# Covering a proline- and phenylalanine-rich surface on Dps: a minibinder case study

The target is Dps, the DNA starvation/stationary phase protection protein from bacteria, which shields DNA in starving cells. The site considered here joins a loop (Gly58, Pro59, Gly60, with Gly172 nearby) to helical segments carrying Phe61, Pro62, Thr63, Leu64, Leu67, Val117, Trp165, Phe166, Ala169, Thr170 and Leu171. Most of this surface is nonpolar, and the threonine side chains are among its few polar handles. The chemical problem is therefore one of balance: which binder positions should offer greasy or aromatic side chains, and where does a polar one serve?

Target sequence: MTRATVKSSVPNVAVRTSTPSALNETSRERIVAALNERLAEGIDLHSQVKVAHWNVKGPGFPTLHPLFETFATALAQWNDELAERAVILGGTACGTTRIAARTSRLAELPLEVQRDVELAELLIARFDAFSEGLRDTRLMAEESGDIDTADLLTGILQQHEKHGWFLRATLGV

The binder is a 72-residue minibinder, and its starting model has no confidently predicted placement on the target.

Starting binder sequence: SLKEKLIAQVAERYSQGASEEDYNDEEYEEYFKMMTRFFAAMNGEEISEEQVKEIVKILREMKKNGELSANQ

Structure prediction before any mutation:
Amino acid sequence: MTRATVKSSVPNVAVRTSTPSALNETSRERIVAALNERLAEGIDLHSQVKVAHWNVKGPGFPTLHPLFETFATALAQWNDELAERAVILGGTACGTTRIAARTSRLAELPLEVQRDVELAELLIARFDAFSEGLRDTRLMAEESGDIDTADLLTGILQQHEKHGWFLRATLGV
Amino acid sequence: SLKEKLIAQVAERYSQGASEEDYNDEEYEEYFKMMTRFFAAMNGEEISEEQVKEIVKILREMKKNGELSANQ
Repeated sequence: MTRATVKSSVPNVAVRTSTPSALNETSRERIVAALNERLAEGIDLHSQVKVAHWNVKGPGFPTLHPLFETFATALAQWNDELAERAVILGGTACGTTRIAARTSRLAELPLEVQRDVELAELLIARFDAFSEGLRDTRLMAEESGDIDTADLLTGILQQHEKHGWFLRATLGV
Repeated sequence: SLKEKLIAQVAERYSQGASEEDYNDEEYEEYFKMMTRFFAAMNGEEISEEQVKEIVKILREMKKNGELSANQ
């Protein structure tokens, strides 16, 4: 039976057949591709949060500046977890900045928007988009029987949703 | 009380550096609103916008009276 190639914006890297796993190769390839899509978005979002952290202006600066740094720190850890899970499944972590730039579905962060509330609202929208992608990948992992990937993504989602809640609460929305 | 706790948290944060900004009155009001909501969320406390306005009014009076500058 010919092994199906998963279509993705990331490089098409087949999973190794010798990798110890209870999942078949086709399922691992689909999950690895999805993890690399989330990794690309996580790298992009980390960069956008850092840019917001550097550029934010207004009376919200003392509150938002350190809060954005907290978000960036968490994203760096989650990117590591996403990348390593892909490798554990026998794939390759596809996390260079050029791959992230062409793969991420997140909207570009307009650099001219630096006012605290407007910038935070832009980040909220990106947080929501990242959450949606994480939920989609979690569902795929569950349907494929990869409960460990689903559990990883649930942990990331719980913390990411908490960060979104802090941001919205700070803005009064 | 919730009000006293939040006022103390915002006042301490203000004294640690935020007082260096030359904001107008409306900007200071927005600063105090955002800080009050932030600390309420960090504390796990629900707060209404009416309560936020009440706290901010007190913080603005304290600033006017010199009670928030880096005096402590």

All statements about binding here, structures and outcomes alike, are computed inferences, not measurements. Each step below is compared with the baseline, meaning the best design so far.

1. The first step makes one substitution in a binder loop, Glu21→Tyr. The variant ranks far better than the starting design and becomes the baseline. Glu21 has no reliable predicted contacts to compare, but Tyr21 lies against the target's Phe61 and Pro62. A likely reason is that an aromatic ring suits this nonpolar pair better than a charged carboxylate does.

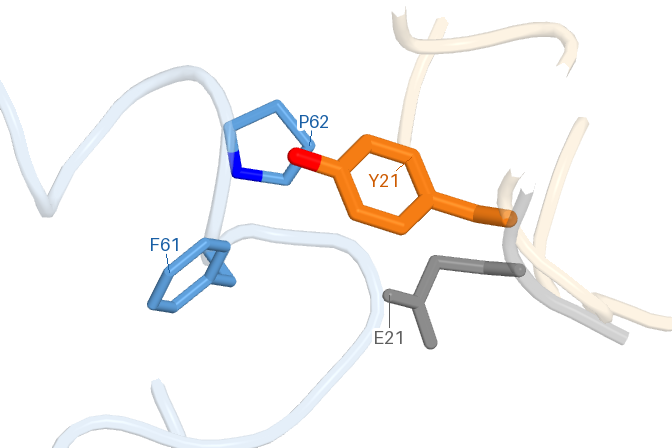
Close-up of Glu21→Tyr, with the old side chain gray, the new one orange, and target residues Phe61 and Pro62 blue. These views use one predicted model apiece and draw its polar contacts as dashes; a bond that most other predictions lack is treated as absent in the text.

2. Next comes Met42→Gln, on the binder's second helix. Predicted binding is improved, and Gln42 is carried forward. Both the old methionine and the new glutamine rest against the target's Phe166, so the contact itself is kept. The listed contacts do not explain the gain; they show only that a polar, uncharged side chain is accommodated beside this ring.

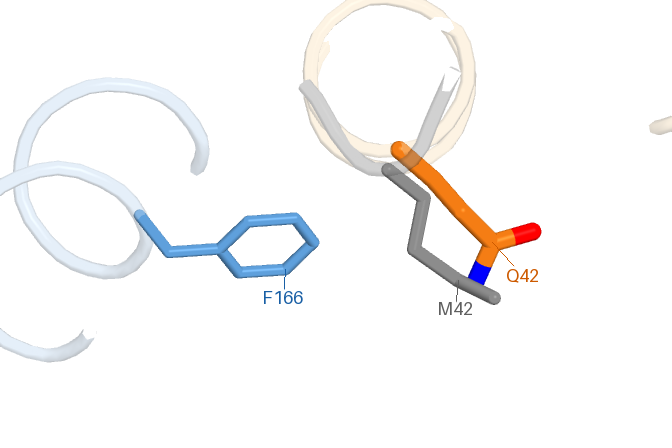
Close-up of Met42→Gln beside target residue Phe166.

3. Two substitutions are made together: Tyr23→Phe in the loop and Met35→Gln on helix 2. The pair ranks better than the baseline and replaces it. Phe23 keeps the contacts Tyr23 had with the target's Pro59 and Pro62 and adds Gly58. At position 35, a nonpolar contact with Thr63 gives way to a hydrogen bond to the same residue. Elsewhere, the binder's Arg13 gains a hydrogen bond to the backbone of Pro62, and Tyr31 now touches Pro59. A polar partner for threonine is a plausible contributor, but the gain cannot be divided between the two changes.

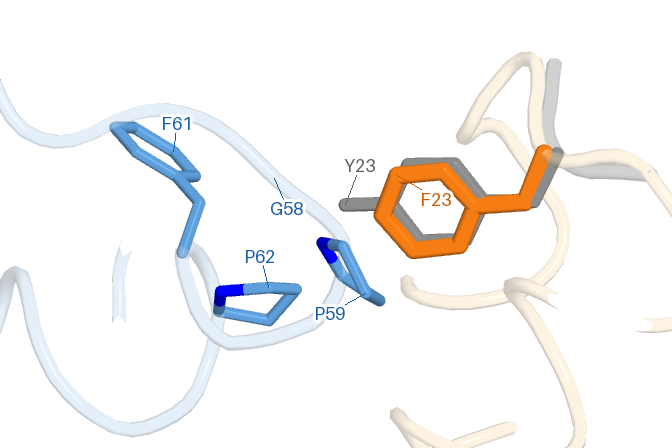
Close-up of Tyr23→Phe with target residues Gly58, Pro59, Phe61 and Pro62.

4. This step pairs Phe23→Met with Tyr31→Phe, the latter on helix 2. Predicted affinity decreases, so the baseline stands. Phe23 had covered Gly58, Pro59 and Pro62 on the target, whereas Met23 retains only Pro59. Phe31 holds the same two prolines, Pro59 and Pro62, that Tyr31 did. The lost contacts at position 23 are the likelier cause, though the pair alone cannot prove it.

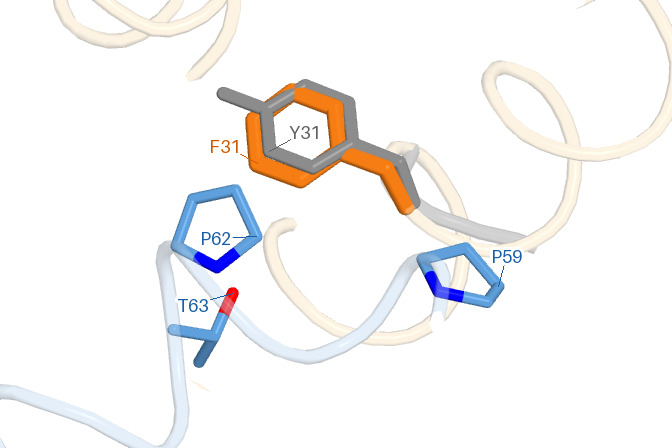
Close-up of Tyr31→Phe with target residues Pro59, Pro62 and Thr63.

5. Here Tyr21→Met and Gln35→His are introduced together. The variant ranks far lower and is set aside. Met21 still meets the target's Phe61 but no longer Pro62. His35 keeps the hydrogen bond to Thr63 and also lies against it. Around them, Arg13 loses its bond to the Pro62 backbone, Phe23 loses Pro62, and Met34 loses Thr63. The wider loss of contacts fits the drop, but neither substitution can be singled out.

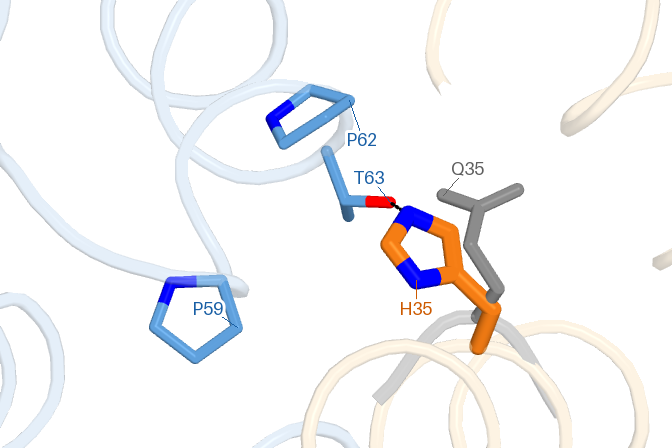
Close-up of Gln35→His with target residues Pro59, Pro62 and Thr63.

6. The substitutions Phe23→Trp and Tyr31→Gly are tried as a pair. Predicted binding is greatly reduced, and the baseline is kept. Trp23 touches the target's Gly58 and Pro59 but not Pro62, while Gly31 makes only marginal contact with Pro59. Tyr21 also loses Pro62, Glu30 loses Pro59, and Met34 loses Thr63. Arg37 gains contacts with Ala169 and the backbone of Thr170, evidently without making up the difference. Glycine has no side chain with which to cover the prolines, which probably contributes; the effect of tryptophan remains unseparated.

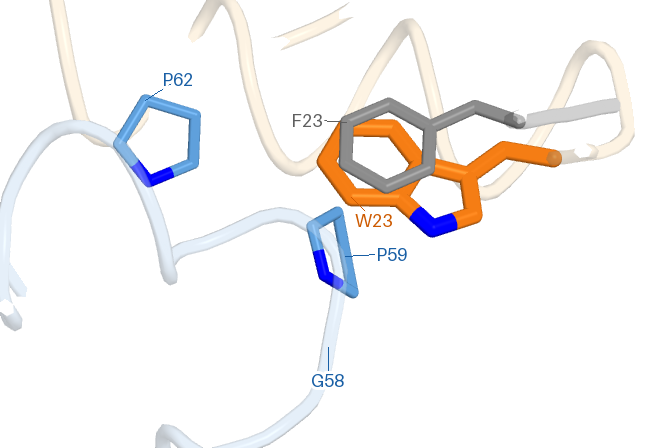
Close-up of Phe23→Trp with target residues Gly58, Pro59 and Pro62.

7. Arg13→Ile, on helix 1, is combined with Glu49→Asp, on helix 3. The ranking is about the same, and the baseline does not change. Arg13 had hydrogen-bonded to the backbone of the target's Pro62; Ile13 makes no lasting contact. Glu49 was only marginally near Gly172, and Asp49 does not reach the target steadily. Arg37 also loses Leu171. The arginine's bond therefore seems to add little to the prediction, unless the second change masks a cost.

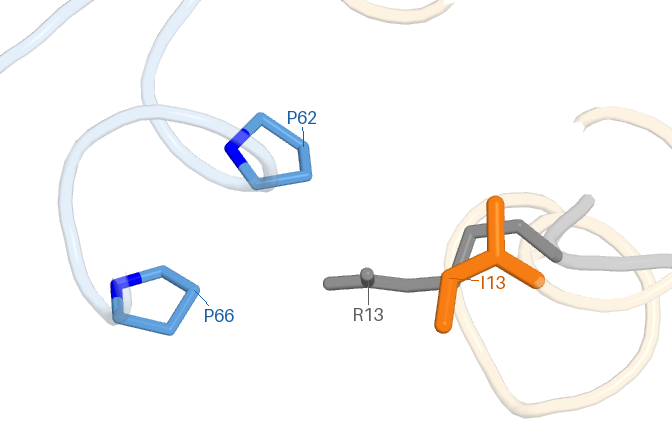
Close-up of Arg13→Ile with target residues Pro62 and Pro66.

8. Glu30→Asp shortens an acidic side chain on helix 2. Predicted binding is essentially unchanged, so the substitution is not adopted. Glutamate and aspartate both lie against the target's Pro59. They carry the same charge, and the shorter one evidently still reaches, which fits the flat result.

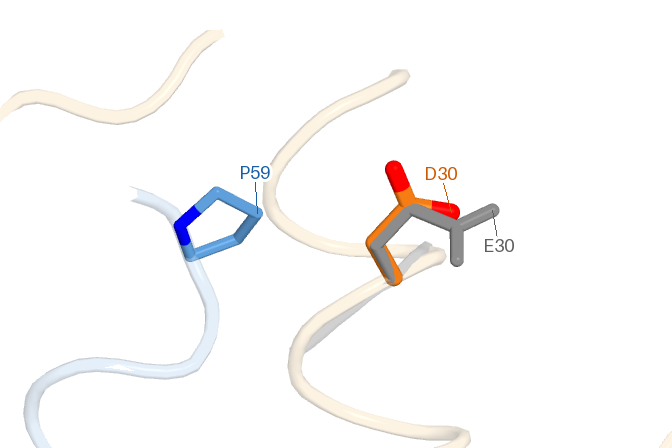
Close-up of Glu30→Asp with target residue Pro59.

9. At the loop position from the first step, Tyr21→Ile is tested alone. It ranks level with the baseline, which stays in place. Tyr21 meets both Phe61 and Pro62 on the target; Ile21 keeps Pro62 and gives up Phe61. The inference is that a bulky nonpolar side chain can serve here without an aromatic ring.

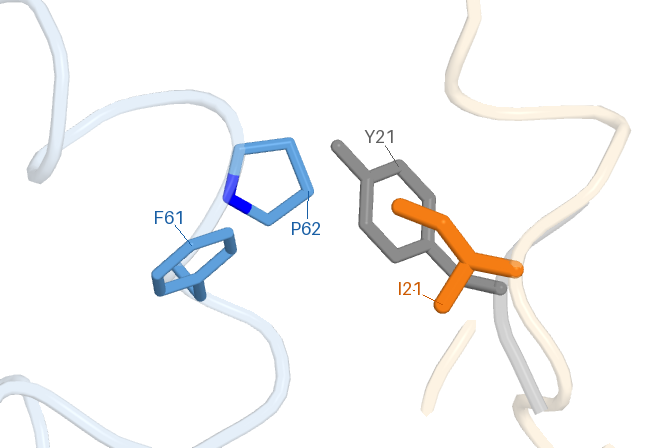
Close-up of Tyr21→Ile with target residues Phe61 and Pro62.

10. Two helix 2 substitutions, Met34→Arg and Ala41→Leu, are made together. The variant ranks far worse and is not carried forward. In the baseline, Met34 sits among the target's Gly60, Thr63, Leu64 and Thr170, and Ala41 lies against Phe166. The variant has no reliable predicted placement, so its new contacts cannot be read. Putting a positive charge into methionine's largely nonpolar surroundings is a reasonable suspect, but the larger side chain at position 41 may share the blame.

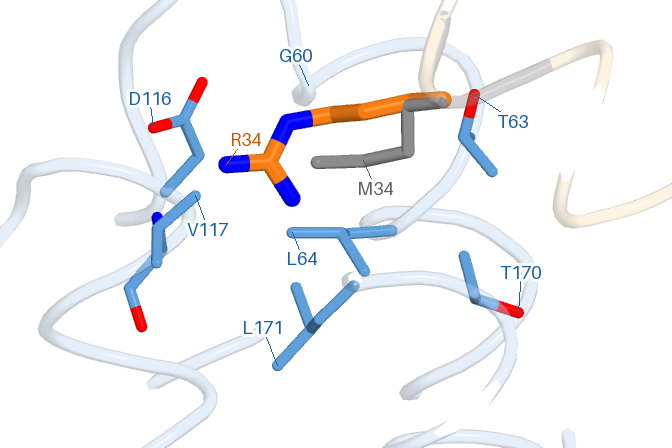
Close-up of Met34→Arg, the variant laid onto the earlier design's pose, with target residues Gly60, Thr63, Leu64, Asp116, Val117, Thr170 and Leu171.

11. Arg13→Ala on helix 1 accompanies Phe38→Val on helix 2. Predicted affinity holds steady, and so does the baseline. Ala13 gives up the bond to the Pro62 backbone. Phe38 had covered the target's Thr63 and Phe166; Val38 covers Thr63 and Thr170. Ala18 gains Pro62, Ala41 gains Trp165, and Arg37 exchanges Thr170 for Ala169. These new contacts may offset the losses, since both side chains at position 38 are nonpolar.

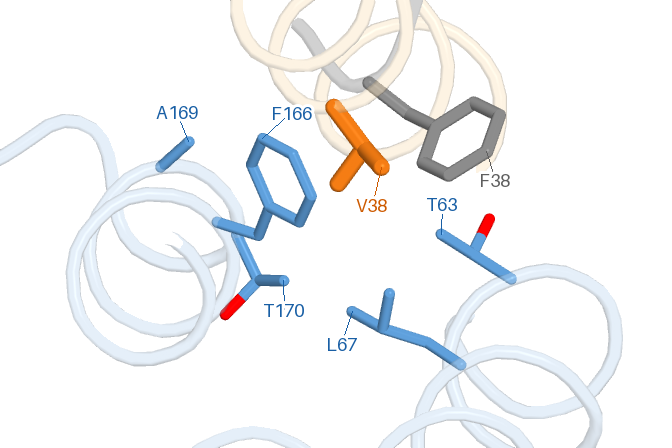
Close-up of Phe38→Val with target residues Thr63, Leu67, Phe166, Ala169 and Thr170.

12. A single substitution, Gln35→Asn, shortens the side chain on helix 2. It ranks far lower, and Gln35 is retained. Asn35 still hydrogen-bonds to the target's Thr63, but Arg13 loses its bond to the Pro62 backbone and Tyr31 loses Pro59. The Arg13 bond also disappeared in steps 7 and 11 without a fall in rank, so it is a poor explanation. The contacts do not fully account for so large a drop; asparagine's shorter reach is one possibility.

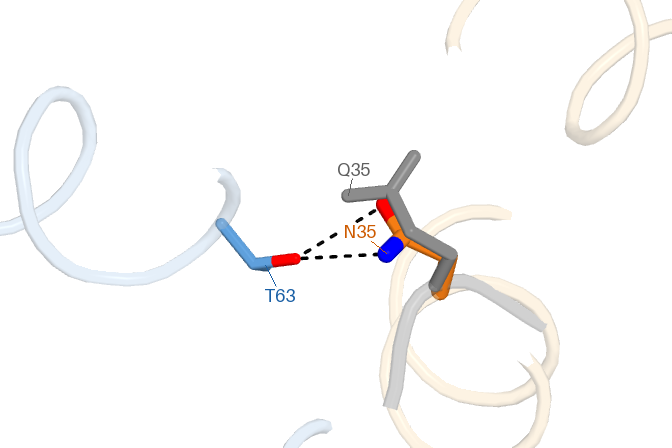
Close-up of Gln35→Asn with target residue Thr63.

13. Tyr31→Phe, seen earlier in a pair, is now made alone. The outcome is neutral, and the baseline remains. Tyrosine and phenylalanine both cover the target's Pro59 and Pro62, while Arg13 and Ala18 each gain contact with Pro62. The hydroxyl group seems dispensable here. This also makes Phe23→Met the more probable source of the decline in step 4.

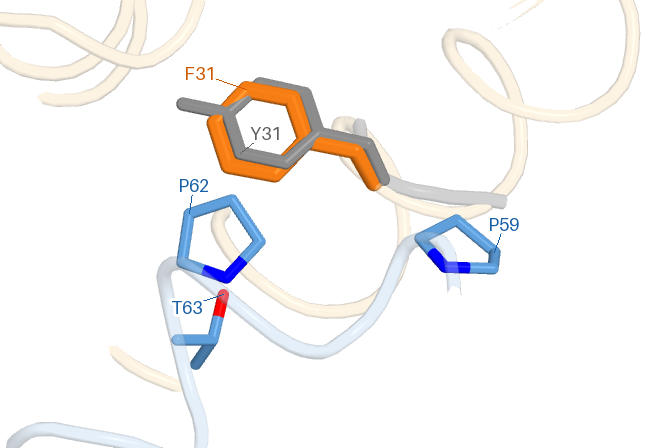
Close-up of Tyr31→Phe with target residues Pro59, Pro62 and Thr63.

14. Gln35→Glu puts a negative charge at the position facing the target's Thr63. Predicted binding does not move appreciably, and Gln35 stays. Glu35 keeps the hydrogen bond to Thr63 and also lies against it, while Arg13 again loses the Pro62 backbone. Glutamate matches glutamine in length, which may be why it is tolerated where asparagine is not.

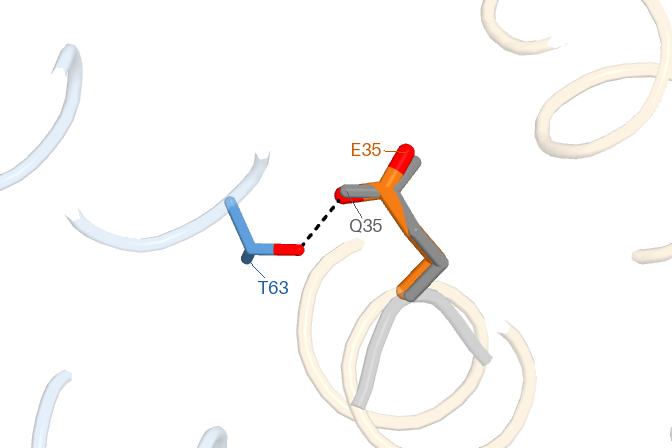
Close-up of Gln35→Glu with target residue Thr63.

15. Arg13→Ala returns, this time with Val56→Ala on helix 3. The pair ranks better and becomes the new baseline. Ala13 makes no lasting contact in place of arginine's bond to the Pro62 backbone, and position 56 has no steady target contact before or after. Ala18 gains the target's Pro62. That one small contact hardly explains the improvement, and the credit cannot be assigned to either substitution.

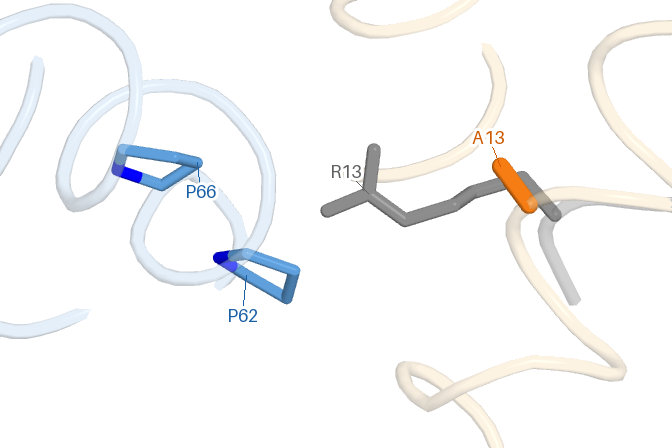
Close-up of Arg13→Ala with target residues Pro62 and Pro66.

16. Ala18→Ser in the loop is joined by Phe38→Leu on helix 2. The variant ranks about equal to the baseline and is not adopted. Ser18 loses the target's Pro62, whereas Leu38 keeps all three of phenylalanine's partners, Thr63, Leu67 and Phe166. Tyr21 loses Phe61 and Met34 loses Thr63 and Leu64, while Arg37 gains Ala169 and the Thr170 backbone and Ala41 gains Trp165. Gains and losses appear to balance.

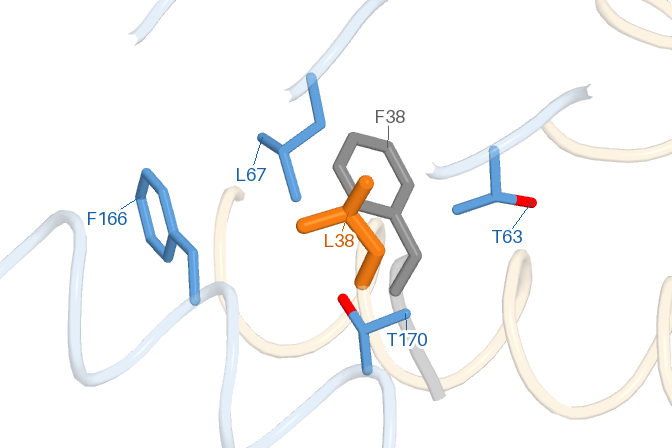
Close-up of Phe38→Leu with target residues Thr63, Leu67, Phe166 and Thr170.

The best design overall is the one from step 15, which ranks far better than the start and has a confidently predicted interface. It carries Ala13, Tyr21, Phe23, Gln35, Gln42 and Ala56.

Final binder sequence: SLKEKLIAQVAEAYSQGASEYDFNDEEYEEYFKMQTRFFAAQNGEEISEEQVKEIAKILREMKKNGELSANQ

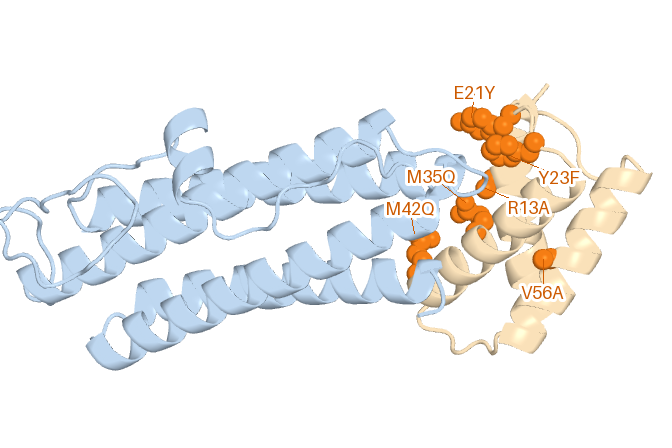
The whole final complex, with the target pale blue, the binder pale orange, and side chains that differ from the start shown as orange spheres.

What does this target want from a binder? The predictions favor nonpolar cover over Gly58, Pro59, Phe61 and Pro62, supplied by loop positions 21 and 23 and helix position 31. Position 21 suits tyrosine or isoleucine far better than the original glutamate; methionine there fell only in a pair. At position 23 phenylalanine is the safest choice, since methionine and tryptophan both appeared in weaker pairs. Position 31 accepts tyrosine or phenylalanine, and glycine is best avoided, though it too was tested only in a pair.

Facing Thr63, position 35 favors a polar side chain of glutamine's length. Glutamate is tolerated, asparagine is strongly disfavored, and histidine is doubtful. Nearby, methionine at position 34 fills a mostly nonpolar setting where arginine is a risk, although that test included a second change. Position 38 seems to need only a nonpolar side chain, whether phenylalanine, leucine or valine. Beside Phe166, glutamine at position 42 is preferred to methionine, for reasons the contacts leave open.

Position 30 accepts either acid against Pro59. The Arg13 hydrogen bond appears expendable, a reminder that a visible contact is not always a valuable one. The predictions favor keeping the nonpolar cover intact first, then placing polar groups where Thr63 can meet them.